# Side-chain replacements in an antibody Fv against venom toxin OcyC11

Target, OcyC11 from Opisthacanthus cayaporum: NIPGTCRTHTGIILLSGEEWKDPNHCSTYRCSIFDGEAELEGVTCAAYHVPPHCRLVSAANELYPQCCPTVICSDKSR

Starting Fv: VH: QVQLVQSGAEVKKPGASVKVSCKASGYTFTTYFINWMRQAPGQGLEWMGWINPKTGETKYADKFQGRVTFTLDTSISTAYMELSRLRSDDTAVYYCARGPGFGSPWDYWGQGTLVTVSS VL: DVVMTQSPLSLPVTLGQPASISCRSSQSLQRPGISASLHWYLQKPGQSPQLLIYKASNRASGVPDRFSGSGSGTDFTLKISRVEAEDVGVYYCMQTLHLPQTFGQGTKLEIK

Predicted starting complex, target first:
């Protein structure tokens, strides 16, 4: 391991402050220095409970955050 | 020594806005995200969003989108949170905290700012 | 939102005895290549929360070694090997993997 860097699960080396958007998942990863150590951190889309009258719709071929789904519901209270 | 010092307590009426400041010292302001969260009396903690002082990029929790705005004055190492159209259930202690990235833990917190919304 | 469920919510402990707090998330906090994005905070009476454990098992700077964290996936535990008077307060778990970032309800530790 190179000090002050992070390694993604795909083998990419990130310097502190660098970000890598995972093309196979709707997630992003960032290398940060925390408590003197380089730490890889990740964030993914919001987790929603989807009621039966709703569905998740996502943008194909996008990276985080544009790939995150939107909850689309049949509004019966118009 | 790292410090985040917040502005003093506020009393507001429903429908008003409040702006809370968070002044950082003891570190390079642009190297850490500033997170905002709140704690209603007797309740747990609720994340409101973050701002990256290096880029100005913001992320707001969906619950607060459209009502909250994060801003900066980097010349005085200060972050601001403004919450509009206040309701009585916005009464809470509001906190800022720093973290080195958007998914990182937060190691230093401000002392908290009580905002009371009452009619 | 990811729901973080702590147990117990109230934890009376005799001085010098061990304590254990459970935190369960409604979704996995594990992603490839990173440790679980689960952190523990202590909020002492009248104070702001302070970081105890980050990424499930790492003690924050200045935290005594009687505190330890463990777990993966959806199930996490904070342990105190010997409770001291200064450990009184409310303990929160927090996840930072899924937006919005969310906290457990809190566990109030008291000396009985």
């Amino acid at each position: 391991n190179i000090p002050g860097t992070c390694r993604t699960h795909t083998g990419i080396i990130l310097l502190s402050g660098e970000e890598w958007k995972d093309p196979n998942h709707c997630s992003t990863y960032r290398c940060s220095i925390f408590d003197g150590e380089a730490e890889l951190e990740g964030v993914t889309c919001a987790a929603y409970h989807v009621p039966p009258h709703c569905r998740l719709v996502s943008a194909a071929n996008e990276l985080y955050p544009q790939c995150c789904p939107t909850v689309i519901c049949s509004d019966k209270s118009r | 020594q790292v410090q985040l010092v917040q502005s003093g307590a506020e009393v507001k009426k429903p429908g008003a806005s409040v702006k809370v400041s968070c002044k950082a010292s003891g570190y390079t302001f642009t190297t850490y995200f500033i997170n905002w969260m709140r704690q209603a009396p007797g309740q747990g903690l609720e994340w409101m969003g973050w701002i990256n002082p290096k880029t100005g990029e913001t992320k707001y929790a969906d619950k607060f989108q459209g009502r909250v705005t994060f801003t900066l004055d980097t010349s005085i190492s200060t972050a601001y949170m403004e919450l509009s159209r206040l309701r009585s259930d916005d009464t809470a202690v509001y906190y800022c905290a720093r973290g080195p990235g958007f998914g990182s833990p937060w190691d230093y917190w401000g002392q908290g700012t009580l905002v009371t919304v009452s009619s | 939102d990811v729901v973080m469920t702590q147990s117990p919510l109230s934890l009376p402990v005799t001085l010098g005895q061990p304590a254990s707090i459970s935190c369960r998330s409604s979704q996995s906090l594990q992603r490839p290549g990173i440790s679980a994005s689960l952190h523990w905070y202590l909020q002492k009476p009248g104070q702001s929360p302070q970081l105890l454990i980050y990424k499930a098992s790492n003690r924050a700077s200045g935290v005594p070694d009687r505190f330890s964290g463990s777990g993966s996936g959806t199930d996490f535990t904070l342990k105190i090997s010997r409770v001291e008077a200064e450990d009184v307060g409310v303990y929160y778990c927090m996840q930072t993997l899924h937006l919005p970032q969310t906290f457990g309800q809190g566990t109030k530790l008291e000396i009985k």

The site spans the target strands carrying Ser27 to Phe34 and Glu39 to Thr44, along with Glu19 and nearby loops. Initially, heavy-chain CDR-H3 lies against target Glu19, Arg30, Phe34 and Glu41, light-chain CDR-L1 meets Ser27, Tyr29 and Leu40, and CDR-L3 meets Val43 and Thr44.

All structures are models, and the binding effects are predicted from them rather than measured. Numbering is sequential along each chain. Each step is compared with the parent sequence, the best design so far.

## Step 1: heavy-chain proline 100 to valine, glycine 101 to arginine and aspartate 107 to lysine; light-chain serine 61 to histidine

These replacements are predicted to be strongly unfavorable for binding. In the parent, heavy-chain Pro100 and Asp107 both rest against target Phe34. The variant has no reliable docking position, so the loss cannot be traced to a particular contact.

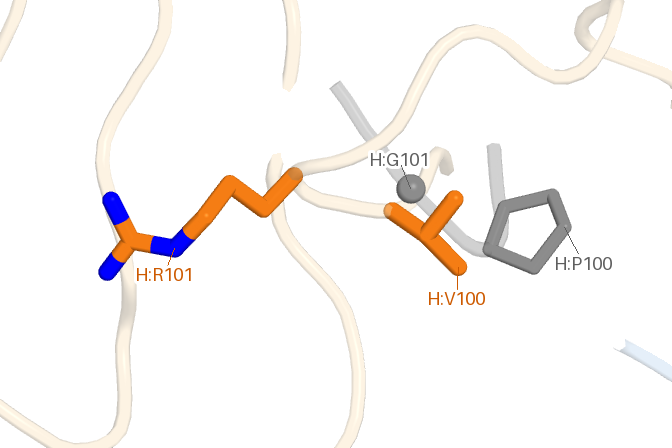
Heavy-chain proline 100 to valine and glycine 101 to arginine, with the parent overlaid on the new pose, old side chains gray and new ones orange; target residues, blue elsewhere, are too distant to appear. Dashes in these pictures mark polar contacts in a single prediction; the discussion ignores those that don't recur across predictions.

## Step 2: heavy-chain tyrosine 32 to leucine; light-chain proline 32 to leucine, isoleucine 34 to tyrosine and serine 61 to tyrosine

The computed verdict is greatly reduced binding. Light-chain Pro32 originally meets target His9 and Tyr29, while Ile34 fits against Tyr29, Leu40 and Glu41. Reshaping this patch may contribute, but the new complex is too uncertain to tell.

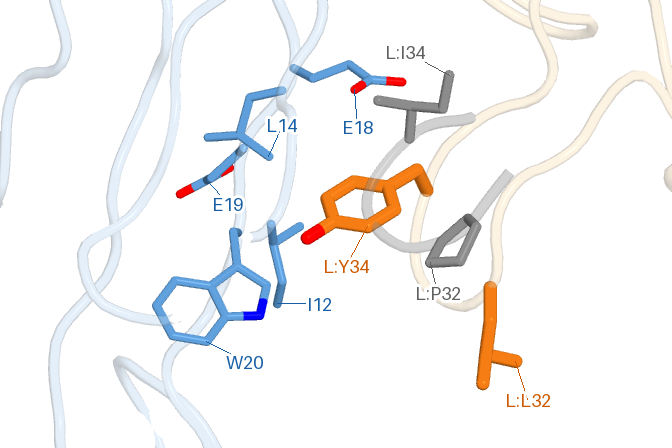
Light-chain isoleucine 34 to tyrosine and proline 32 to leucine, parent overlaid, near target Ile12, Leu14 and Trp20.

## Step 3: light-chain proline 32 to threonine and leucine 99 to methionine

This variant's predicted binding is on par with that of the parent sequence, which stays. Light-chain Thr32 only grazes target His9 and loses the backbone hydrogen bond to Tyr29. Light-chain Met99 keeps the contact with target Val43 and adds backbone hydrogen bonds to Thr44 and Ala46. Gains and losses may cancel.

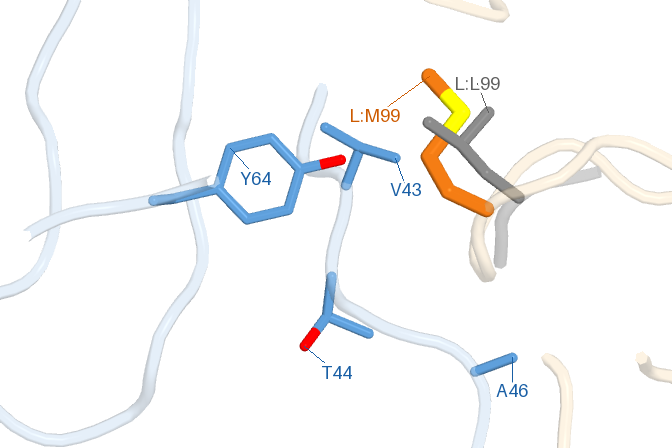
Light-chain leucine 99 to methionine beside target Val43, Thr44, Ala46 and Tyr64.

## Step 4: heavy-chain tyrosine 32 to isoleucine and phenylalanine 33 to glutamine; light-chain arginine 31 to isoleucine and serine 61 to isoleucine

The modelled effect is very unfavorable. The set removes the heavy-chain Phe33 ring from target Arg30 and the light-chain Arg31 hydrogen bond to target Ser27. No dependable pose emerges, and no single replacement can be blamed.

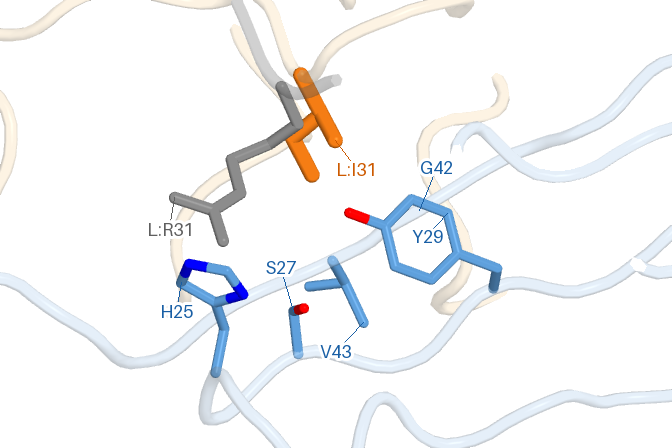
Light-chain arginine 31 to isoleucine near target Ser27, Tyr29 and Gly42.

## Step 5: heavy-chain proline 100 to glycine; light-chain glycine 33 to phenylalanine, serine 35 to proline and serine 37 to asparagine

The prediction is sharply reduced binding. Heavy-chain Pro100 gives up the ring that touches target Ser32 and Phe34. Exchanging glycines and prolines could also reshape both loops, though the variant cannot be placed well enough to check.

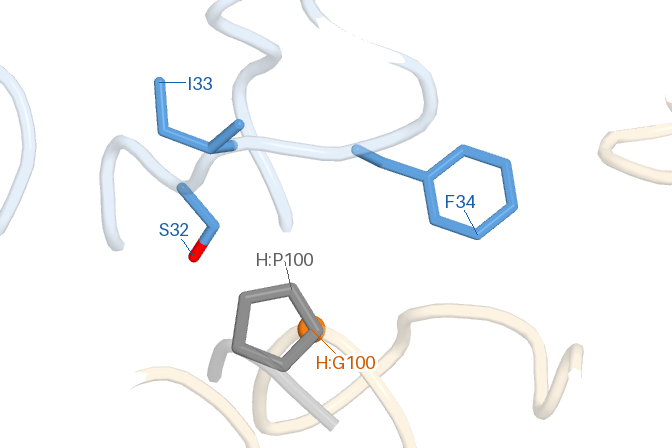
Heavy-chain proline 100 to glycine beside target Ser32, Ile33 and Phe34.

## Step 6: heavy-chain proline 100 to glutamine and glycine 103 to lysine; light-chain tyrosine 54 to histidine and serine 61 to tyrosine

This variant is expected to bind far more weakly than the parent sequence. Heavy-chain Pro100 and light-chain Tyr54 normally flank target Phe34. More polar side chains may suit that ring poorly, but the new contacts are unresolved.

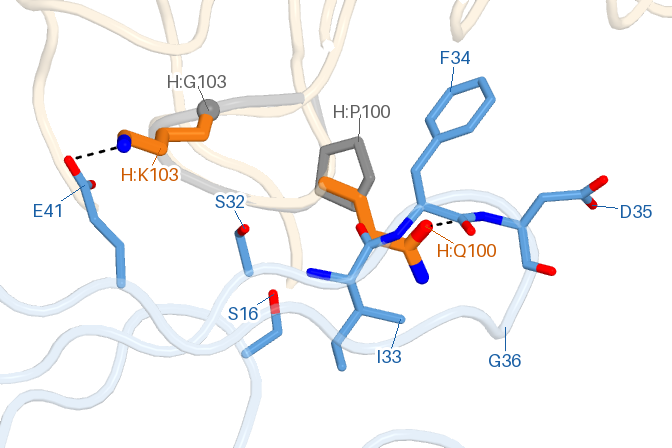
Heavy-chain proline 100 to glutamine and glycine 103 to lysine, parent overlaid, near target Ser32, Phe34 and Glu41.

## Step 7: heavy-chain proline 100 to leucine and proline 105 to serine; light-chain arginine 31 to serine and glycine 33 to phenylalanine

The combination is computed to be highly unfavorable. Both heavy-chain prolines touch target Phe34 in the parent and may stiffen CDR-H3. Without a trustworthy pose, their loss is only one possible cause.

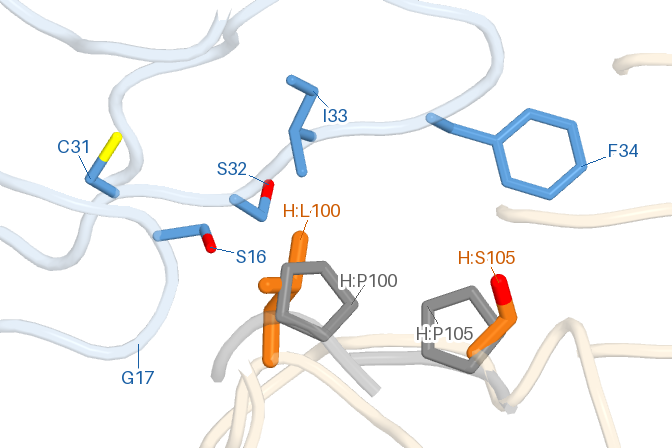
Heavy-chain proline 100 to leucine and proline 105 to serine, parent overlaid, near target Ser32, Ile33 and Phe34.

## Step 8: heavy-chain glycine 103 to arginine

The verdict on this lone replacement is much lower predicted binding. Heavy-chain Gly103 skims target Glu41, Gly42 and Val43, and with arginine there the Fv finds no convincing placement. The long side chain probably lacks room, despite the nearby negative charge.

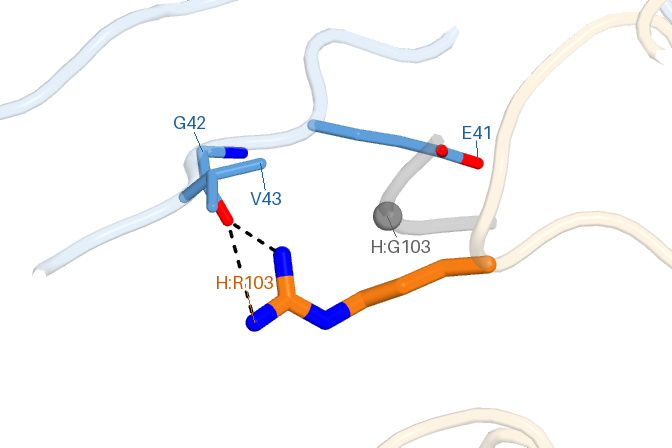
Heavy-chain glycine 103 to arginine beside target Glu41, Gly42 and Val43.

## Step 9: light-chain arginine 31 to leucine

The leucine variant's predicted binding is stronger than that of the parent sequence. Arginine's hydrogen bond to target Ser27 gives way to packing against Ser27, Tyr29 and Gly42. This partly aromatic patch appears to reward being covered by an uncharged side chain. Light-chain Leu31 is carried forward.

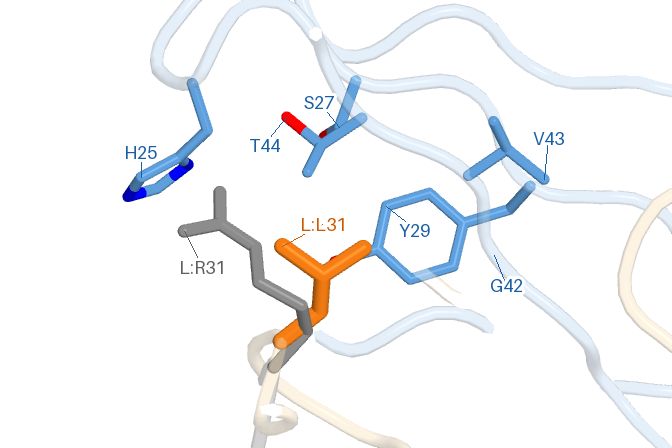
Light-chain arginine 31 to leucine near target Ser27, Tyr29, Gly42 and Thr44.

## Step 10: heavy-chain phenylalanine 102 to arginine and proline 105 to tyrosine

The pair is predicted to be favorable, and both enter the parent sequence. Heavy-chain Arg102 trades phenylalanine's packing on target Glu19, Thr28, Arg30 and Val43 for a salt bridge with Glu19. Heavy-chain Tyr105 stays against target Phe34 and hydrogen-bonds to Glu39. Each gives an acidic residue a polar partner, but their contributions cannot be separated.

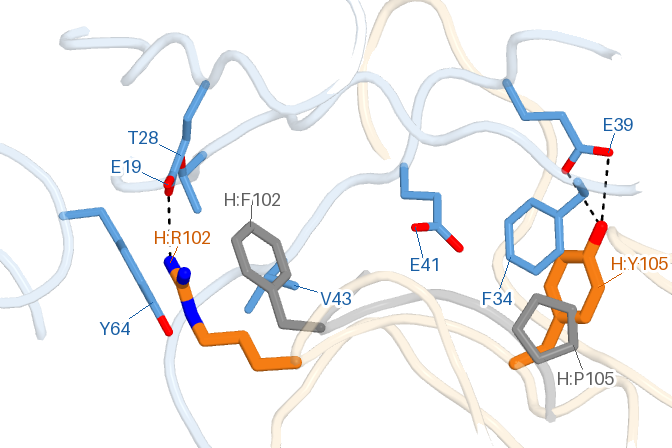
Heavy-chain phenylalanine 102 to arginine and proline 105 to tyrosine with target Glu19, Phe34 and Glu39.

## Step 11: heavy-chain glycine 103 to alanine; light-chain isoleucine 34 to valine

The computed verdict is greatly reduced binding. Heavy-chain Ala103 now presses on target Val43, and light-chain Val34 retains the contacts with target Tyr29 and Leu40. These local contacts do not explain the drop. Heavy-chain Pro100 does lose its hold on target Arg30 and Ser32, suggesting that this version of CDR-H3 shifts.

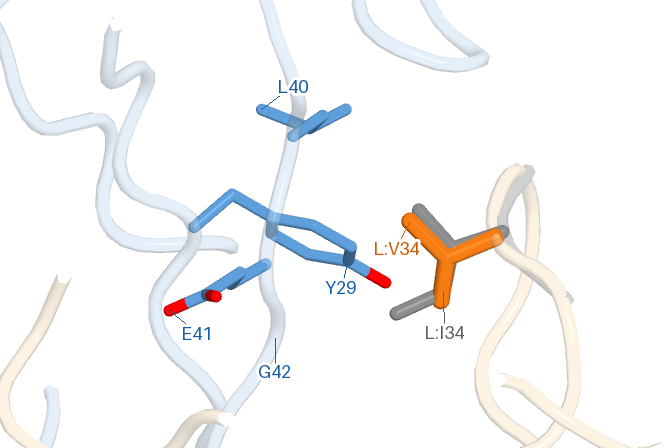
Light-chain isoleucine 34 to valine beside target Tyr29, Leu40 and Glu41.

## Step 12: heavy-chain arginine 102 to phenylalanine, glycine 103 to alanine and tyrosine 105 to proline; light-chain histidine 98 to phenylalanine

This variant is modelled to bind more strongly than the parent sequence and takes its place, undoing step 10. The salt bridge to target Glu19 and the tyrosine's bond to Glu39 go, while heavy-chain Phe102 again spreads across the strands. Heavy-chain Ala103 lies against target Glu41, which hydrogen-bonds to the backbone of heavy-chain residues 102 to 104. Alanine's fit may therefore depend on its neighbors. Light-chain Phe98 covers target Thr44, Cys45 and Ala46, a broader surface than histidine covers.

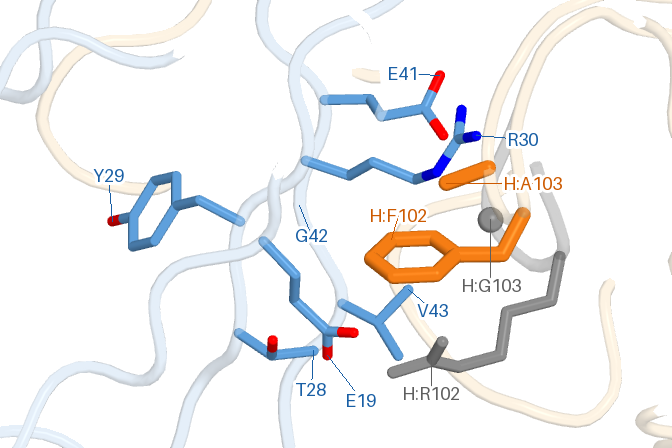
Heavy-chain arginine 102 to phenylalanine and glycine 103 to alanine with target Glu19, Arg30, Glu41 and Val43.

## Step 13: light-chain phenylalanine 98 to histidine

This reversal is predicted to be unfavorable. Histidine regains a hydrogen bond to the target Cys45 backbone, but its packing shrinks to Thr44. The isolated comparison supports keeping light-chain Phe98, probably because broad nonpolar contact is worth more here than that bond.

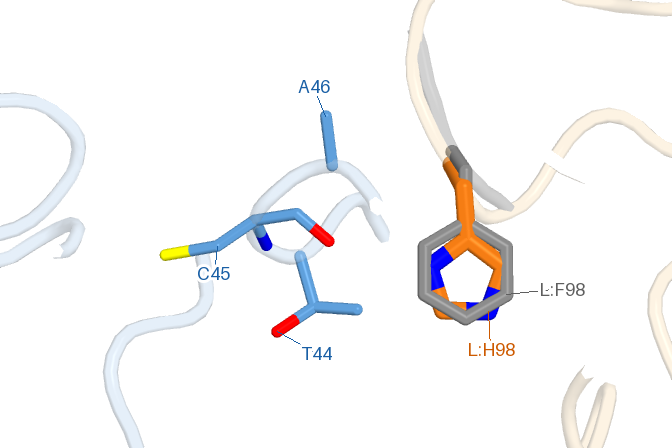
Light-chain phenylalanine 98 to histidine beside target Thr44, Cys45 and Ala46.

## Step 14: light-chain leucine 31 to tyrosine

The prediction is essentially unchanged binding, so leucine stays. Tyrosine still covers target Ser27, Tyr29 and Thr44, and adds hydrogen bonds to Ser27, Thr44 and the His25 backbone. These may only repay the cost of taking polar groups out of water.

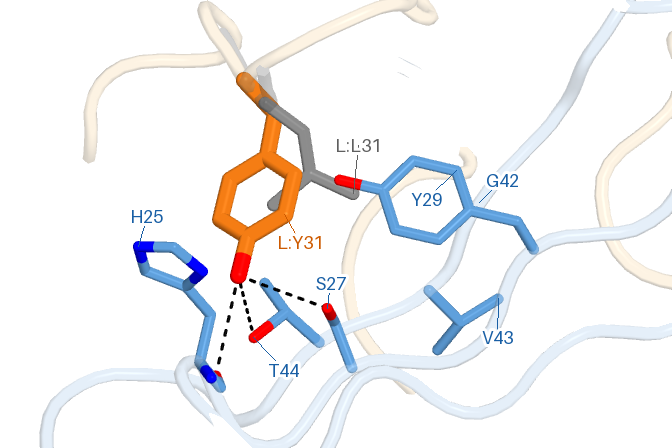
Light-chain leucine 31 to tyrosine near target His25, Ser27, Tyr29 and Thr44.

## Step 15: heavy-chain threonine 55 to glutamate and proline 105 to serine

Expected binding is far weaker than that of the parent sequence. Heavy-chain Thr55 has no consistent target contact, whereas Pro105 sits against target Phe34. Losing the proline seems the likelier cause, but the pose is uncertain and the added charge could also matter.

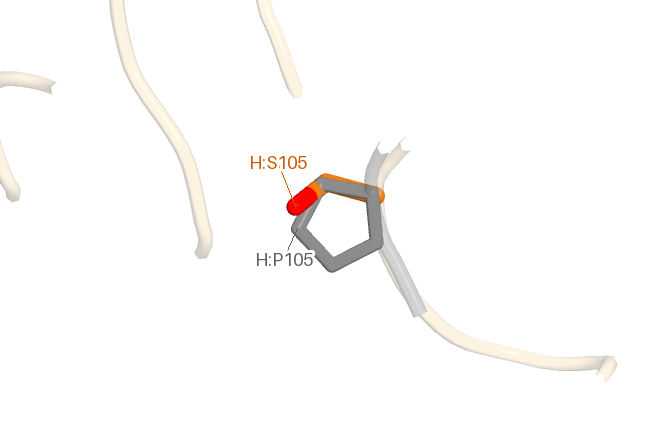
Heavy-chain proline 105 to serine, parent overlaid, with no target residue near enough to draw.

## Step 16: heavy-chain asparagine 52 to lysine and glycine 99 to alanine; light-chain glutamine 30 to aspartate and isoleucine 34 to valine

This set has no clear predicted effect and is not kept. Heavy-chain Lys52 brings a like charge near target Arg30, while heavy-chain Ala99 and light-chain Asp30 make no lasting contact. Light-chain Val34 preserves packing on target Tyr29, Leu40 and Glu41. Valine is tolerated here, so the loss in step 11 probably depends on context.

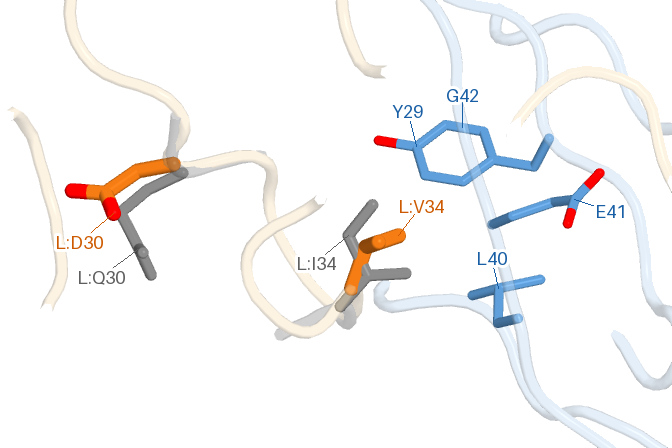
Light-chain isoleucine 34 to valine and glutamine 30 to aspartate with target Tyr29, Leu40 and Glu41.

## Step 17: light-chain proline 32 to tyrosine

The modelled verdict is about the same binding, and proline remains. Tyrosine keeps both the contact with target His9 and the hydrogen bond to Tyr29. That bond uses the binder's backbone, which may explain why such a different side chain can serve.

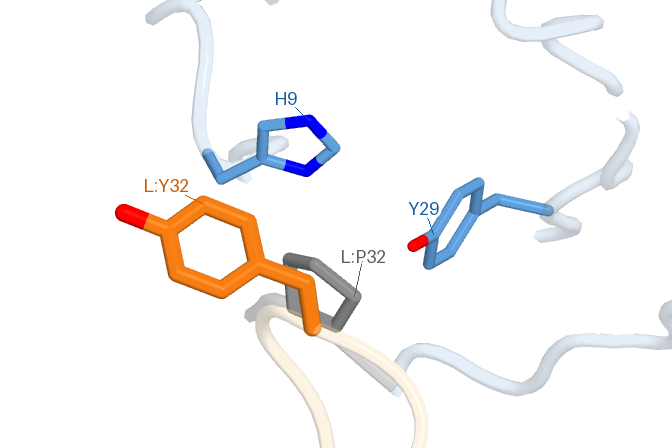
Light-chain proline 32 to tyrosine beside target His9 and Tyr29.

## Step 18: heavy-chain glycine 101 to phenylalanine and phenylalanine 102 to tryptophan

This variant's computed binding is much weaker than that of the parent sequence. Heavy-chain Phe101 gains packing on target Gly17, Arg30 and Ser32, but Trp102 meets only Val43 and Tyr64 and loses the backbone bond to Glu41. Heavy-chain Phe33 and Pro100 also lose their interactions with target Arg30. The added bulk seems to unseat the loop.

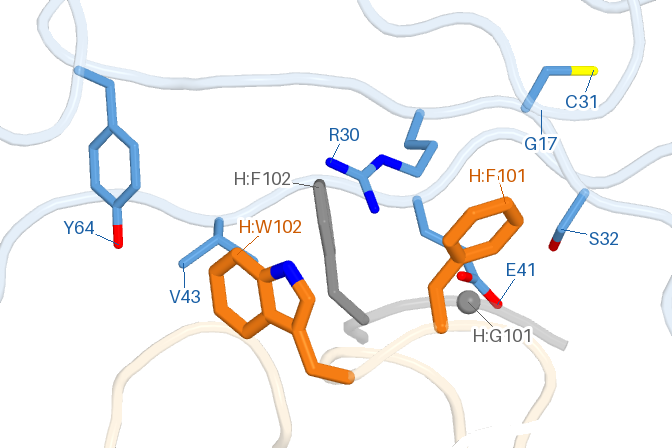
Heavy-chain glycine 101 to phenylalanine and phenylalanine 102 to tryptophan near target Arg30, Ser32, Val43 and Tyr64.

## Step 19: light-chain tyrosine 54 to phenylalanine

Removing the hydroxyl has no appreciable predicted effect, and the parent sequence stands. Either residue at this framework position rests against target Phe34, suggesting that the ring supplies the useful contact.

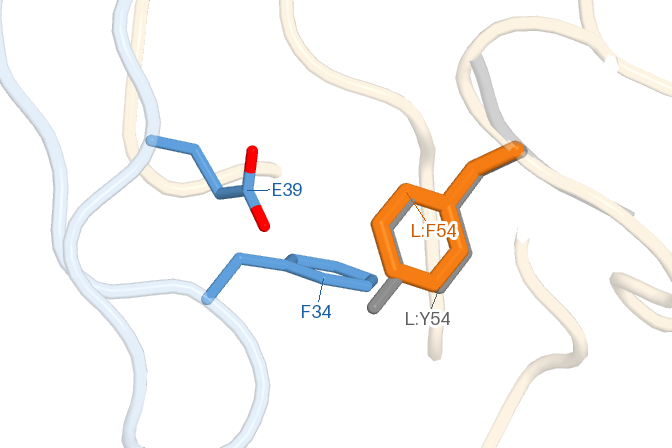
Light-chain tyrosine 54 to phenylalanine beside target Phe34 and Glu39.

## The resulting Fv and the target's preferences

Best design overall: VH: QVQLVQSGAEVKKPGASVKVSCKASGYTFTTYFINWMRQAPGQGLEWMGWINPKTGETKYADKFQGRVTFTLDTSISTAYMELSRLRSDDTAVYYCARGPGFASPWDYWGQGTLVTVSS VL: DVVMTQSPLSLPVTLGQPASISCRSSQSLQLPGISASLHWYLQKPGQSPQLLIYKASNRASGVPDRFSGSGSGTDFTLKISRVEAEDVGVYYCMQTLFLPQTFGQGTKLEIK

It differs from the start by heavy-chain glycine 103 to alanine, light-chain arginine 31 to leucine and light-chain histidine 98 to phenylalanine. Its predicted binding is far better, and its interface is modelled with confidence.

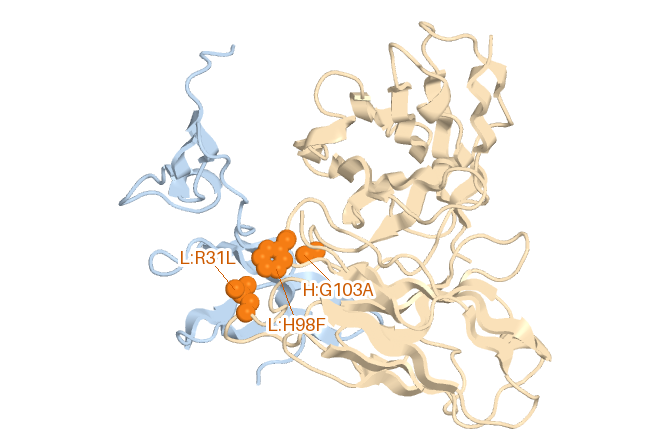
The whole final complex, with the target pale blue, the Fv pale orange and side chains that differ from the start as orange spheres.

The predictions favor a CDR-H3 that lies close to the target strands, with its backbone hydrogen-bonded to target Glu41. Heavy-chain position 102 suits phenylalanine, spanning target Glu19, Thr28, Arg30 and Val43. Heavy-chain position 103 should stay small, with alanine accepted alongside Phe102 and Pro105. Heavy-chain Arg102 with Tyr105 offers a polar alternative, favorable when tried with Gly103. Target Phe34 is surrounded by heavy-chain Pro100, Pro105 and Asp107, light-chain Leu51 and an aromatic ring at light-chain position 54.

On the light chain, the predictions favor uncharged packing: leucine or tyrosine at 31 over target Ser27 and Tyr29, a branched aliphatic residue at 34 against Leu40, and phenylalanine at 98 along Thr44 to Ala46. Extra hydrogen bonds do not by themselves improve predicted binding.

The models argue against arginine at heavy-chain position 103 and against enlarging 101 and 102 together. They also disfavor every variant that replaces heavy-chain Pro100 or puts serine at 105, although those replacements are never tested alone.